Designing a nanobody against a bacterial ParE-like toxin domain

The target is a bacterial protein containing a ParE-like toxin domain, and this sequence may cover just one domain of it: MQSRTTRQFWRLFRDLPFPAQRDAKRAYRLFQSNPAHPGLQFKRLEGEDNIYSVRIGLEYRALAVMKKDRVVWYWIGGHSEYDHLV

The binding site spans helices, strands and loops, mixing hydrophobic side chains with polar and charged ones. All structures and outcomes described here are computed predictions, and none has been measured.

The starting binder is a nanobody of 124 residues: QVQLVESGGGLVQAGGSLRLSCAASRRDSDLILSAWFRQAPGKEREFVAKIILVVDLPTYGDSVKGRFTISRDKGKNTVYLQMDSLKPEDTAVYYCAAPYIEYPGGSTKIKKYWGQGTQVTVSS

Folding the sequences together gives this model.
Amino acid sequence: MQSRTTRQFWRLFRDLPFPAQRDAKRAYRLFQSNPAHPGLQFKRLEGEDNIYSVRIGLEYRALAVMKKDRVVWYWIGGHSEYDHLV
Amino acid sequence: QVQLVESGGGLVQAGGSLRLSCAASRRDSDLILSAWFRQAPGKEREFVAKIILVVDLPTYGDSVKGRFTISRDKGKNTVYLQMDSLKPEDTAVYYCAAPYIEYPGGSTKIKKYWGQGTQVTVSS
Repeated sequence: MQSRTTRQFWRLFRDLPFPAQRDAKRAYRLFQSNPAHPGLQFKRLEGEDNIYSVRIGLEYRALAVMKKDRVVWYWIGGHSEYDHLV
Repeated sequence: QVQLVESGGGLVQAGGSLRLSCAASRRDSDLILSAWFRQAPGKEREFVAKIILVVDLPTYGDSVKGRFTISRDKGKNTVYLQMDSLKPEDTAVYYCAAPYIEYPGGSTKIKKYWGQGTQVTVSS
């Protein structure tokens, strides 16, 4: 499974608090080695065919689109902001 | 501040078509997705369609799949909803929504903007 990120994703990432940035980097490395790791909670959103989320620490999430054999990360942010997007 | 302006609503016979537009006053560089919702009198607001802009992925509510198509025009900051095979139960006020990324005081926030709504009425 190939993983890609958008320019918008990286702008959002850089605006996170440093602890959240560290958690996101850890989650990304874990995703590359084992996308099924239970700590990630890499899940398809209910009612969506191609949209997935992961957990980043206790309070953050990231969103991706699955296109064929690629995962494209397009958003990262806090749980309250996540609720506006799903 | 962002203004969203819907247009294209009106009265149409069942089986007919309408195309709604949602024009935004701000470029979509900070926009994650655009969506359409609808609300009939006495009912809850219902999700109709959304498009995730950076990846051009449309998704649809079950009640409109196969009949409605969401698309966008990058050059015009405009999102469209093509509504075909309209039914009386599609009668509602249609609202566009756009969650924008904003940075008040150095903190990333989502602010969701809504249009004023456009009436769609489908007669039998």

Numbering runs sequentially along each chain and follows no antibody scheme. Of the nanobody's three binding loops, CDR1 meets target Gln8 and Arg11 and reaches Tyr74, Trp75 and Leu85. CDR2 covers target strand residues Ile51, Val65, Val72 and Tyr74, while CDR3 lies against target helix residues including Leu12, Asp15, Glu81 and His84.

Is the combination of D30E, I32L, K50R and Y103Q harmful or helpful? Harmful, the prediction suggests. In the starting design, binder Asp30 and Lys50 form salt bridges with target Arg11 and Glu48, binder Ile32 rests on target Tyr74, Trp75 and Leu85, and binder Tyr103 lies against target Asp15. The variant cannot be placed reliably on the target. Keeping both charges is apparently insufficient, but no single mutation can be blamed.

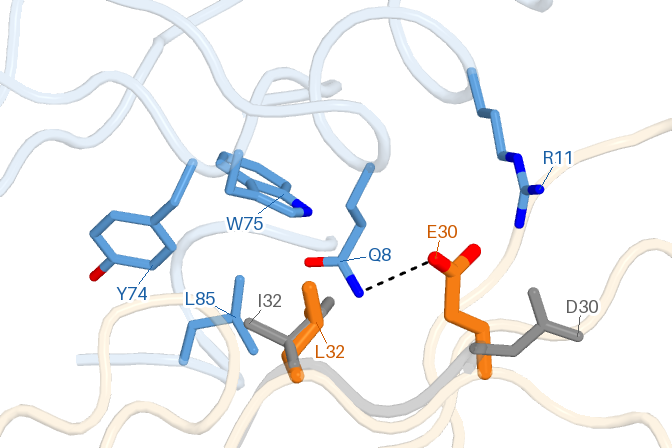
I32L and D30E near target Gln8, Arg11, Tyr74, Trp75 and Leu85, with old side chains gray, new ones orange and target residues blue. Only one of the repeated predictions is pictured each time, with dashes for its possible hydrogen bonds; some don't hold up in repeat predictions, and the text doesn't count them.

Would you expect E102Y to destabilise the complex? No, its predicted stability stays about the same. Neither glutamate nor tyrosine at this CDR3 position keeps a steady contact with the target, which may be why trading a negative charge for an aromatic ring matters so little. The starting design is kept.

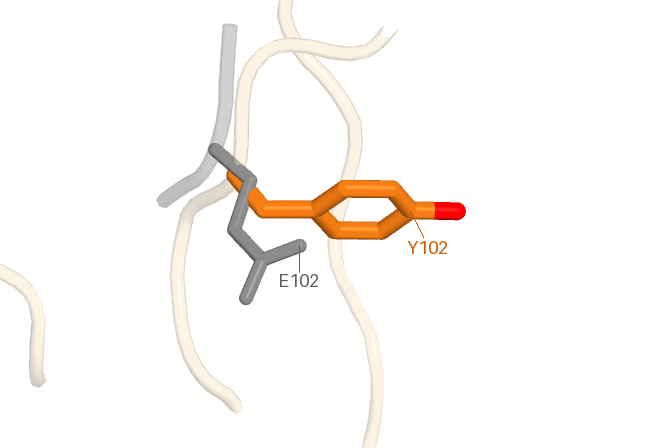
E102Y, with no target residue close enough to be drawn.

Could you say whether I110V is likely to hurt the interaction? No, the modelled interaction hardly changes, and Ile110 stays. In CDR3, the shorter valine still touches target Glu81 and His84 but lacks isoleucine's backbone hydrogen bond to Glu81. Elsewhere, binder Thr59 gains a hydrogen bond to target Glu48 and binder Ser29 loses one to target Gln8, so the changes may roughly offset.

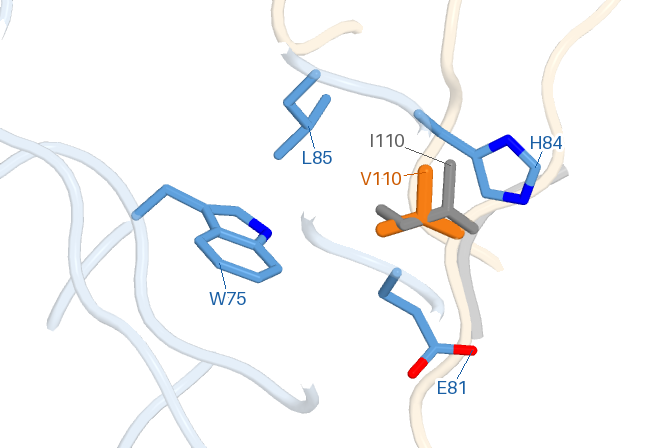
I110V beside target Trp75, Glu81, His84 and Leu85.

What is your best estimate: does I52M strengthen, weaken or preserve binding? It weakens it, by the computed estimate. Binder Ile52, in CDR2, sits against target Ile51 and Tyr74, whereas the methionine variant has no dependable docking arrangement. Methionine is also hydrophobic, but it is longer, unbranched and more flexible, suggesting that shape matters on this patch.

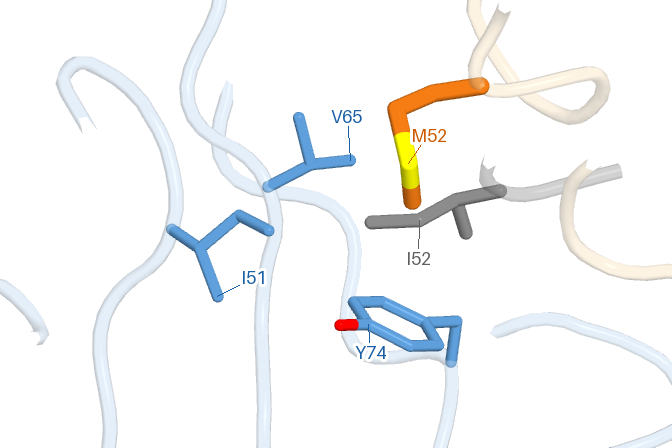
I52M beside target Ile51, Val65 and Tyr74.

What is the predicted effect of V55P, P99Q, Y103S and T108E on binding? Negative. Binder Val55 normally covers target Val65 and Val72 and makes a backbone hydrogen bond to target Lys67. Binder Pro99 and Tyr103 touch target Leu85 and Asp15, respectively, while binder Thr108 only grazes the surface. Proline could distort CDR2 and serine removes a broad ring, but the variant's placement is too uncertain to identify a cause.

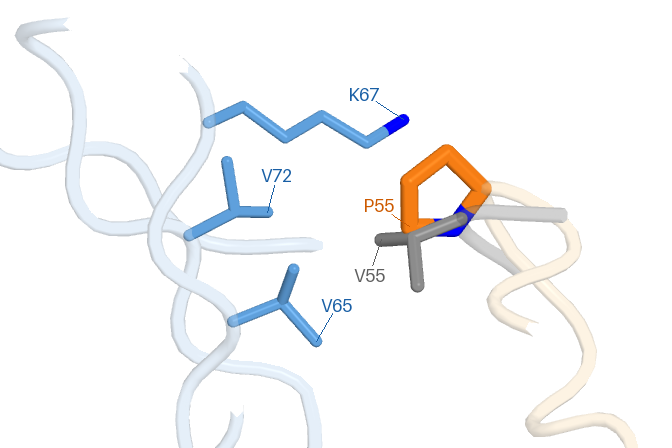
V55P near target Val65, Lys67 and Val72, with the variant laid onto the earlier design's pose.

Are V55N, T108Y, K109N and I110D together harmful or helpful? Very harmful, according to the prediction, which finds no trustworthy bound arrangement. Binder Thr108 and Lys109 make only glancing contact beforehand, but Val55 packs against the target's valines and Ile110 against target Glu81 and His84. Making both hydrophobic residues polar could cost packing, and the new aspartate might repel Glu81, though neither effect is isolated.

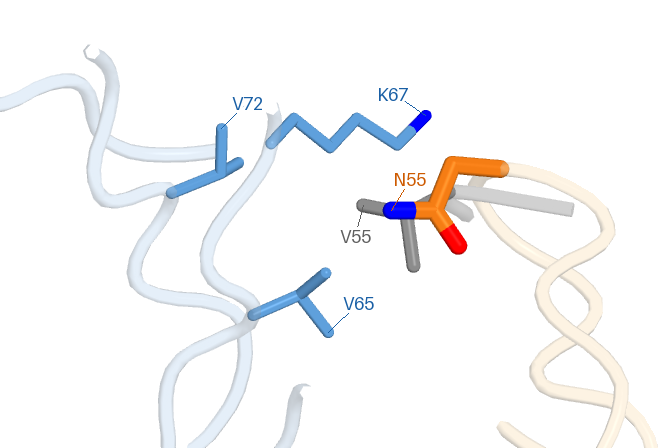
V55N near target Val65, Lys67 and Val72, superimposed on the earlier design's pose.

Would you expect L31V, T59W, P99R and Y103F to destabilise the complex? Yes, it is predicted to be less stable. Beforehand, the backbone of binder Leu31 bonds to target Gln8, while binder Thr59, Pro99 and Tyr103 touch target Glu48, Leu85 and Asp15, respectively. The new contacts cannot be assigned with confidence. A bulky tryptophan might crowd the target's Glu48 loop, but the result applies only to the whole group.

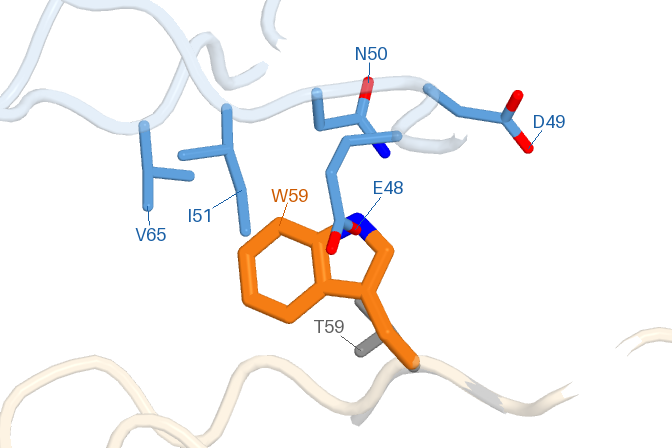
T59W near target Glu48, Asp49, Asn50, Ile51 and Val65, overlaid on the earlier design's pose.

Is I52P likely to hurt the interaction with the target? Yes, it is predicted to hurt it badly. The packing of binder Ile52 against target Ile51 and Tyr74 gives way to an uncertain placement of the whole nanobody. Proline offers less reach and restricts the backbone, so it may disturb both the contact and the shape of CDR2.

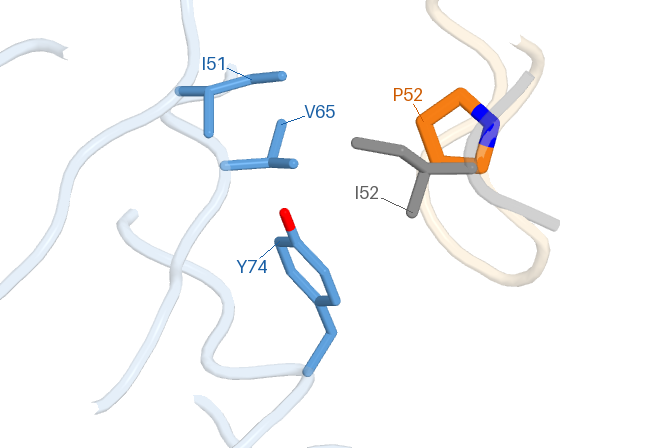
I52P near target Ile51, Val65 and Tyr74, laid onto the earlier design's pose.

Would you estimate that L57Y strengthens, weakens or preserves binding? It strengthens it, by this prediction. In CDR2, Leu57 touches target Ile51 and Val65. Tyrosine gives up Ile51, keeps Val65, and both packs against and hydrogen bonds to target Asn50, while binder Ile110 gains contact with target Trp75. A ring with a polar tip seems to suit this boundary between hydrophobic strand and polar loop. The variant becomes the best design so far, on which further mutations are made.

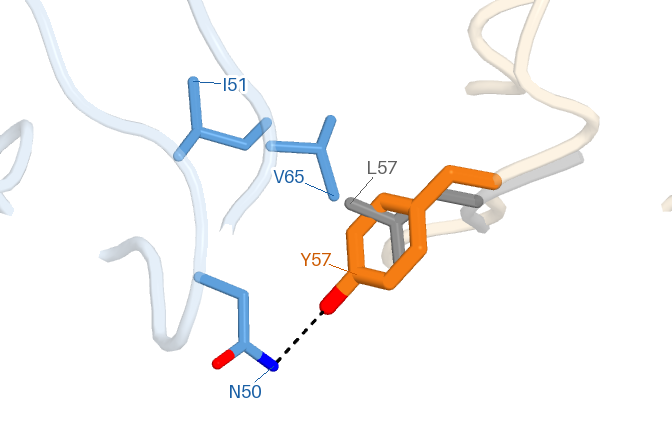
L57Y beside target Asn50, Ile51 and Val65.

What is the computed effect of I32T on binding? Negative. Binder Ile32 fits against target Tyr74, Trp75 and Leu85, whereas threonine merely brushes Gln8, Trp75 and Leu85. Binder Ser29 also loses its backbone hydrogen bonds to target Gln8 and Arg11, and binder Ile101 loses contact with Gln8. A smaller, more polar residue probably fills this hydrophobic spot poorly and loosens its neighbours.

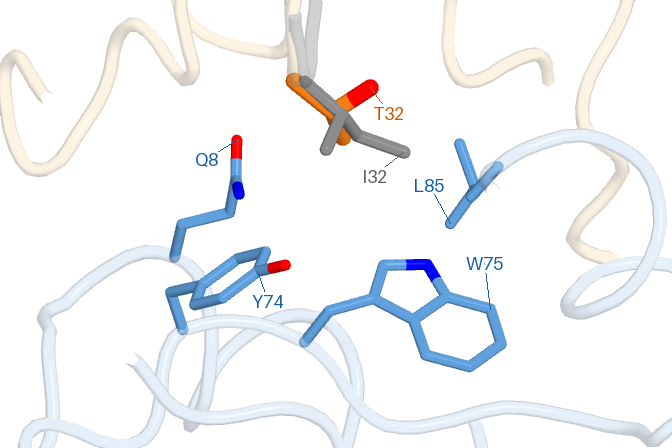
I32T beside target Gln8, Tyr74, Trp75 and Leu85.

Is T108S harmful or helpful? Neither, as modelled. In CDR3, Thr108 skims target Leu12, Asp15 and Glu81, and serine skims only Leu12. The missing methyl group seems to contribute little at such a loose contact, and the best design so far is unchanged.

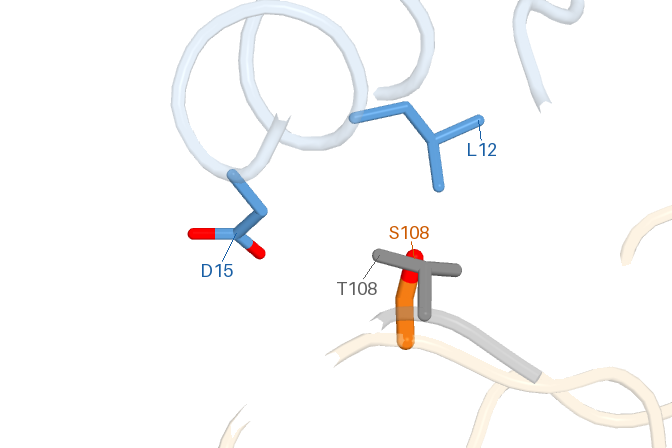
T108S beside target Leu12 and Asp15.

Would you expect S29T to destabilise the complex? No, computed stability is much the same, and Ser29 stays. This CDR1 serine makes backbone hydrogen bonds to target Gln8 and Arg11, and threonine keeps the one to Gln8. The bond to Arg11 therefore looks dispensable in this setting.

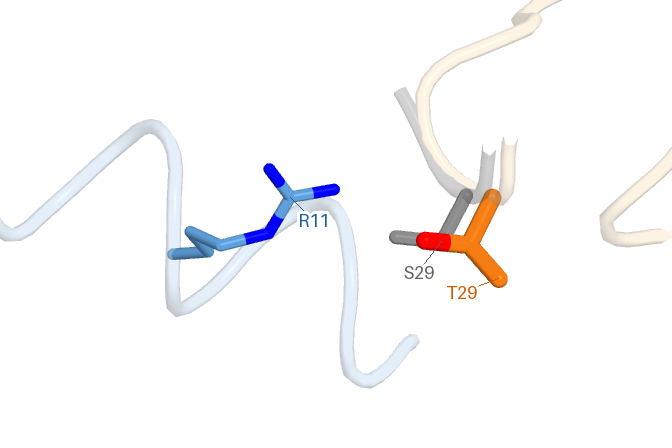
S29T beside target Arg11.

Could you tell whether Y103W is likely to hurt the interaction? No, the interaction is expected to stay about the same. Binder Tyr103 lies against target Asp15, while the larger tryptophan also reaches target Arg11 and Leu12, and binder Thr108 settles against Asp15. Added contact does not necessarily improve a design, and the mutation is not carried forward.

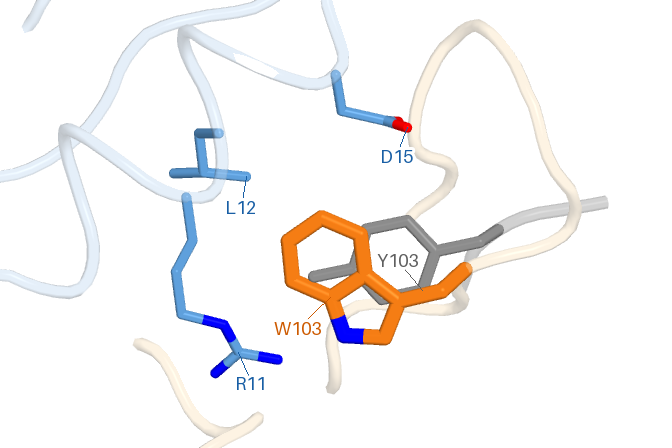
Y103W beside target Arg11, Leu12 and Asp15.

By your estimate, does Y57P strengthen, weaken or preserve binding? It greatly weakens predicted binding. Binder Tyr57 supplies a hydrogen bond to target Asn50 and packing against Asn50 and Val65, and with proline no convincing complex emerges. Proline has neither the reach of leucine or tyrosine nor their backbone freedom, which may explain the size of the loss.

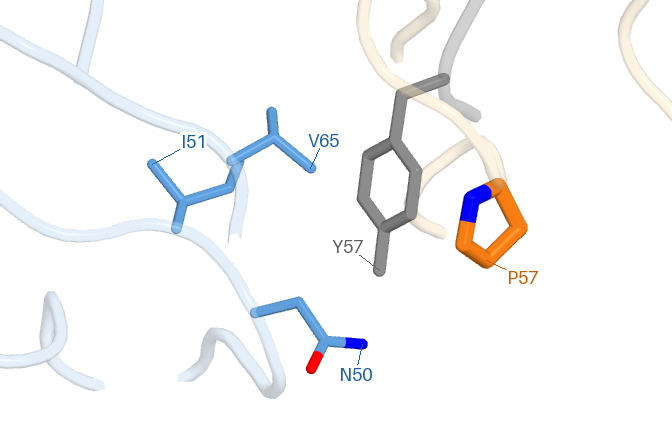
Y57P near target Asn50, Ile51 and Val65, superimposed on the earlier design's pose.

What is the predicted effect of I110V now that the binder carries Tyr57? Neutral. Binder Ile110 here touches target Trp75, Glu81, His84 and Leu85, with a backbone hydrogen bond to Glu81. Valine retains only the packing against Glu81 and His84, again suggesting that this is enough for the position. Isoleucine remains.

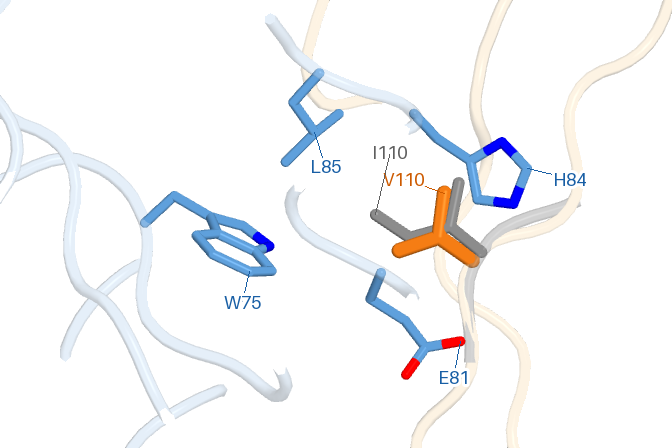
I110V with target Trp75, Glu81, His84 and Leu85.

Is V54S harmful or helpful? Helpful, the prediction indicates, and it joins L57Y in the best design so far. Binder Val54, in CDR2, by now packs only against target Thr6, and serine does the same. A small polar side chain may be more comfortable beside that polar loop residue, but the contacts themselves do not explain the gain.

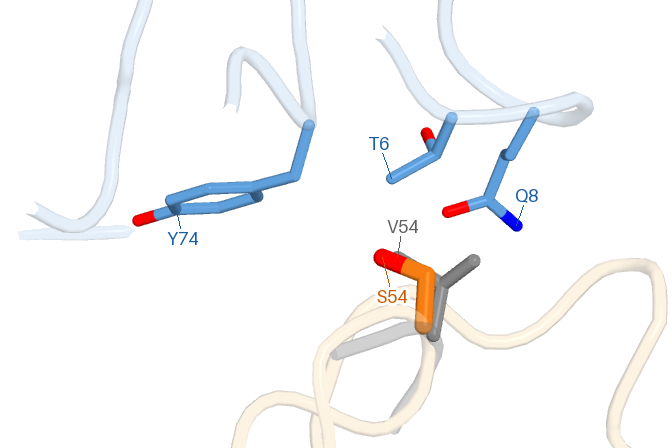
V54S beside target Thr6, Gln8 and Tyr74.

Would you expect L33V to destabilise the complex? Yes, the modelled complex is less stable. Binder Leu33, in CDR1, only brushes target Leu85 at this stage, and valine has no lasting contact. So small a change hardly explains the result, although leucine might also help support the binder's own loops.

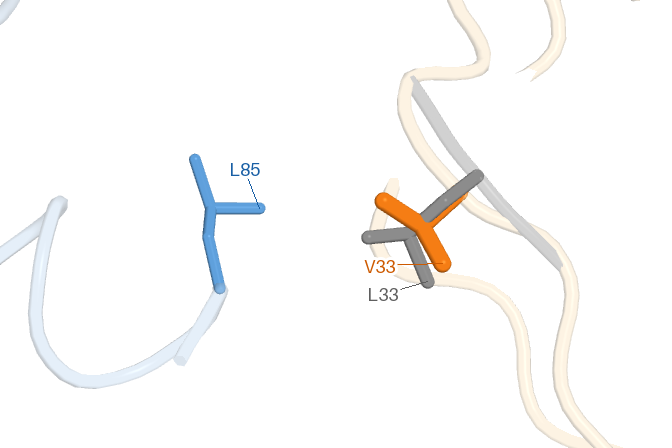
L33V beside target Leu85.

Are L53I, P99R, E102Y and T108S together likely to hurt the interaction? No, they are predicted to help, and all four enter the best design so far. In CDR3, Arg99 keeps proline's contact with target Leu85 and adds a hydrogen bond to the backbone of target His84. Binder positions 53 and 102 have no steady target contact before or after, and position 108 trades the hydrogen bond it now has to target Asp15 for light contact with Leu12 and Glu81. Binder Lys112 gains packing against His84, while binder Ile32 loses target Trp75.

Arginine's long side chain is well suited to donating a hydrogen bond to a backbone carbonyl, making it a plausible contributor. However, P99R also appears in an earlier combination that fares worse and is never tested alone, so the credit belongs to the group.

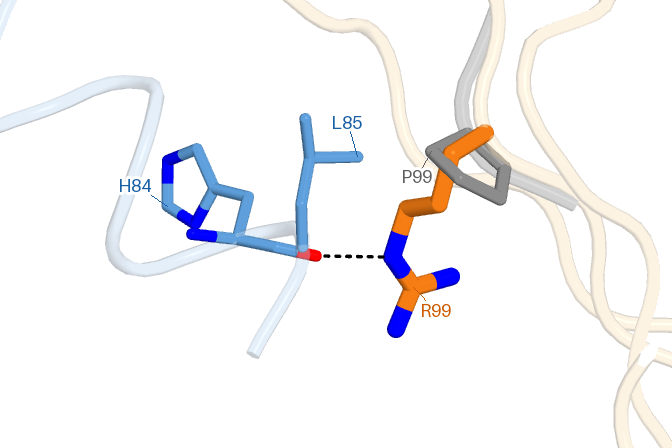
P99R beside target His84 and Leu85.

What is your best estimate of whether I52F strengthens, weakens or preserves binding? It weakens it, by this calculation. Phenylalanine keeps isoleucine's contacts with target Ile51 and Tyr74 and also reaches target Leu85. Binder Leu33 gains packing against Leu85, binder Lys50 bonds to that residue's backbone, and binder Ser54 touches target Gln8. Yet binder Arg99 loses its bond to target His84. The larger ring may shift the interface into a less favorable fit despite the added contacts.

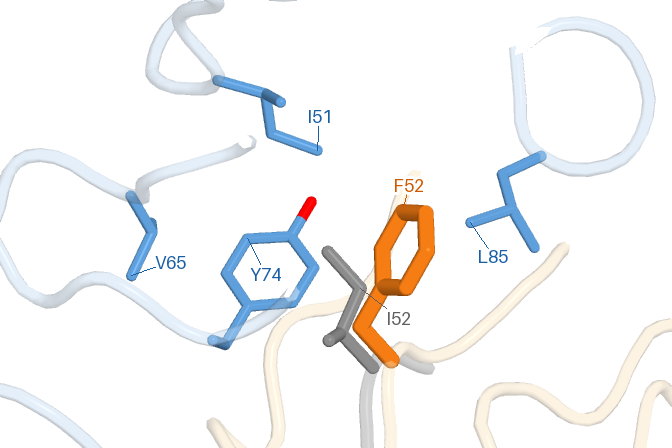
I52F beside target Ile51, Val65, Tyr74 and Leu85.

The best design overall carries L53I, V54S, L57Y, P99R, E102Y and T108S. It is predicted to be far better than the start, with a confidently modelled interface. Its sequence is: QVQLVESGGGLVQAGGSLRLSCAASRRDSDLILSAWFRQAPGKEREFVAKIIISVDYPTYGDSVKGRFTISRDKGKNTVYLQMDSLKPEDTAVYYCAARYIYYPGGSSKIKKYWGQGTQVTVSS

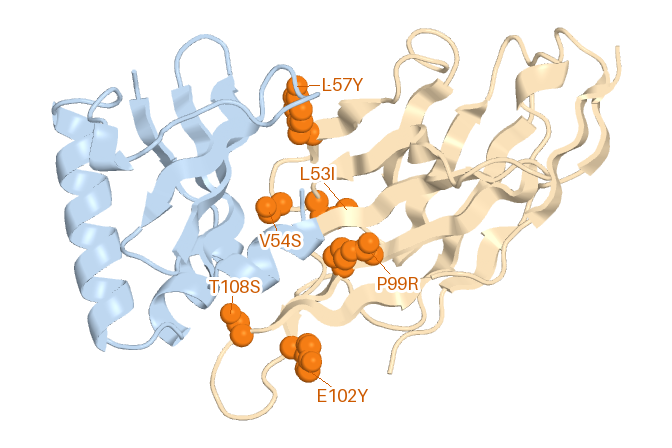
The whole final complex, with the target pale blue, the binder pale orange and side chains that differ from the start as orange spheres.

Against this target, the predictions favor closely fitted hydrophobic residues with polar contacts around them. Isoleucine is preferred at binder position 52, against target Ile51 and Tyr74, where methionine, proline and phenylalanine all fare worse. It also outperforms threonine at binder position 32, near target Leu85. Tyrosine suits binder position 57, spanning target Val65 and Asn50, serine suits position 54 beside target Thr6, and binder Leu33 is worth keeping despite its scant contact.

With less certainty, because the evidence comes from combined mutations, the predictions favor binder Val55 on the target's strand valines, binder Arg99 reaching the backbone of target His84, and binder Asp30 and Lys50 paired with target Arg11 and Glu48. There is room for either isoleucine or valine at binder position 110, tyrosine or tryptophan at 103, and serine or threonine at 29 and 108. The predictions argue against putting proline at CDR2 contact positions, making the binder's hydrophobic residues at 32, 55 and 110 polar, or choosing a larger side chain simply because it touches more of the target.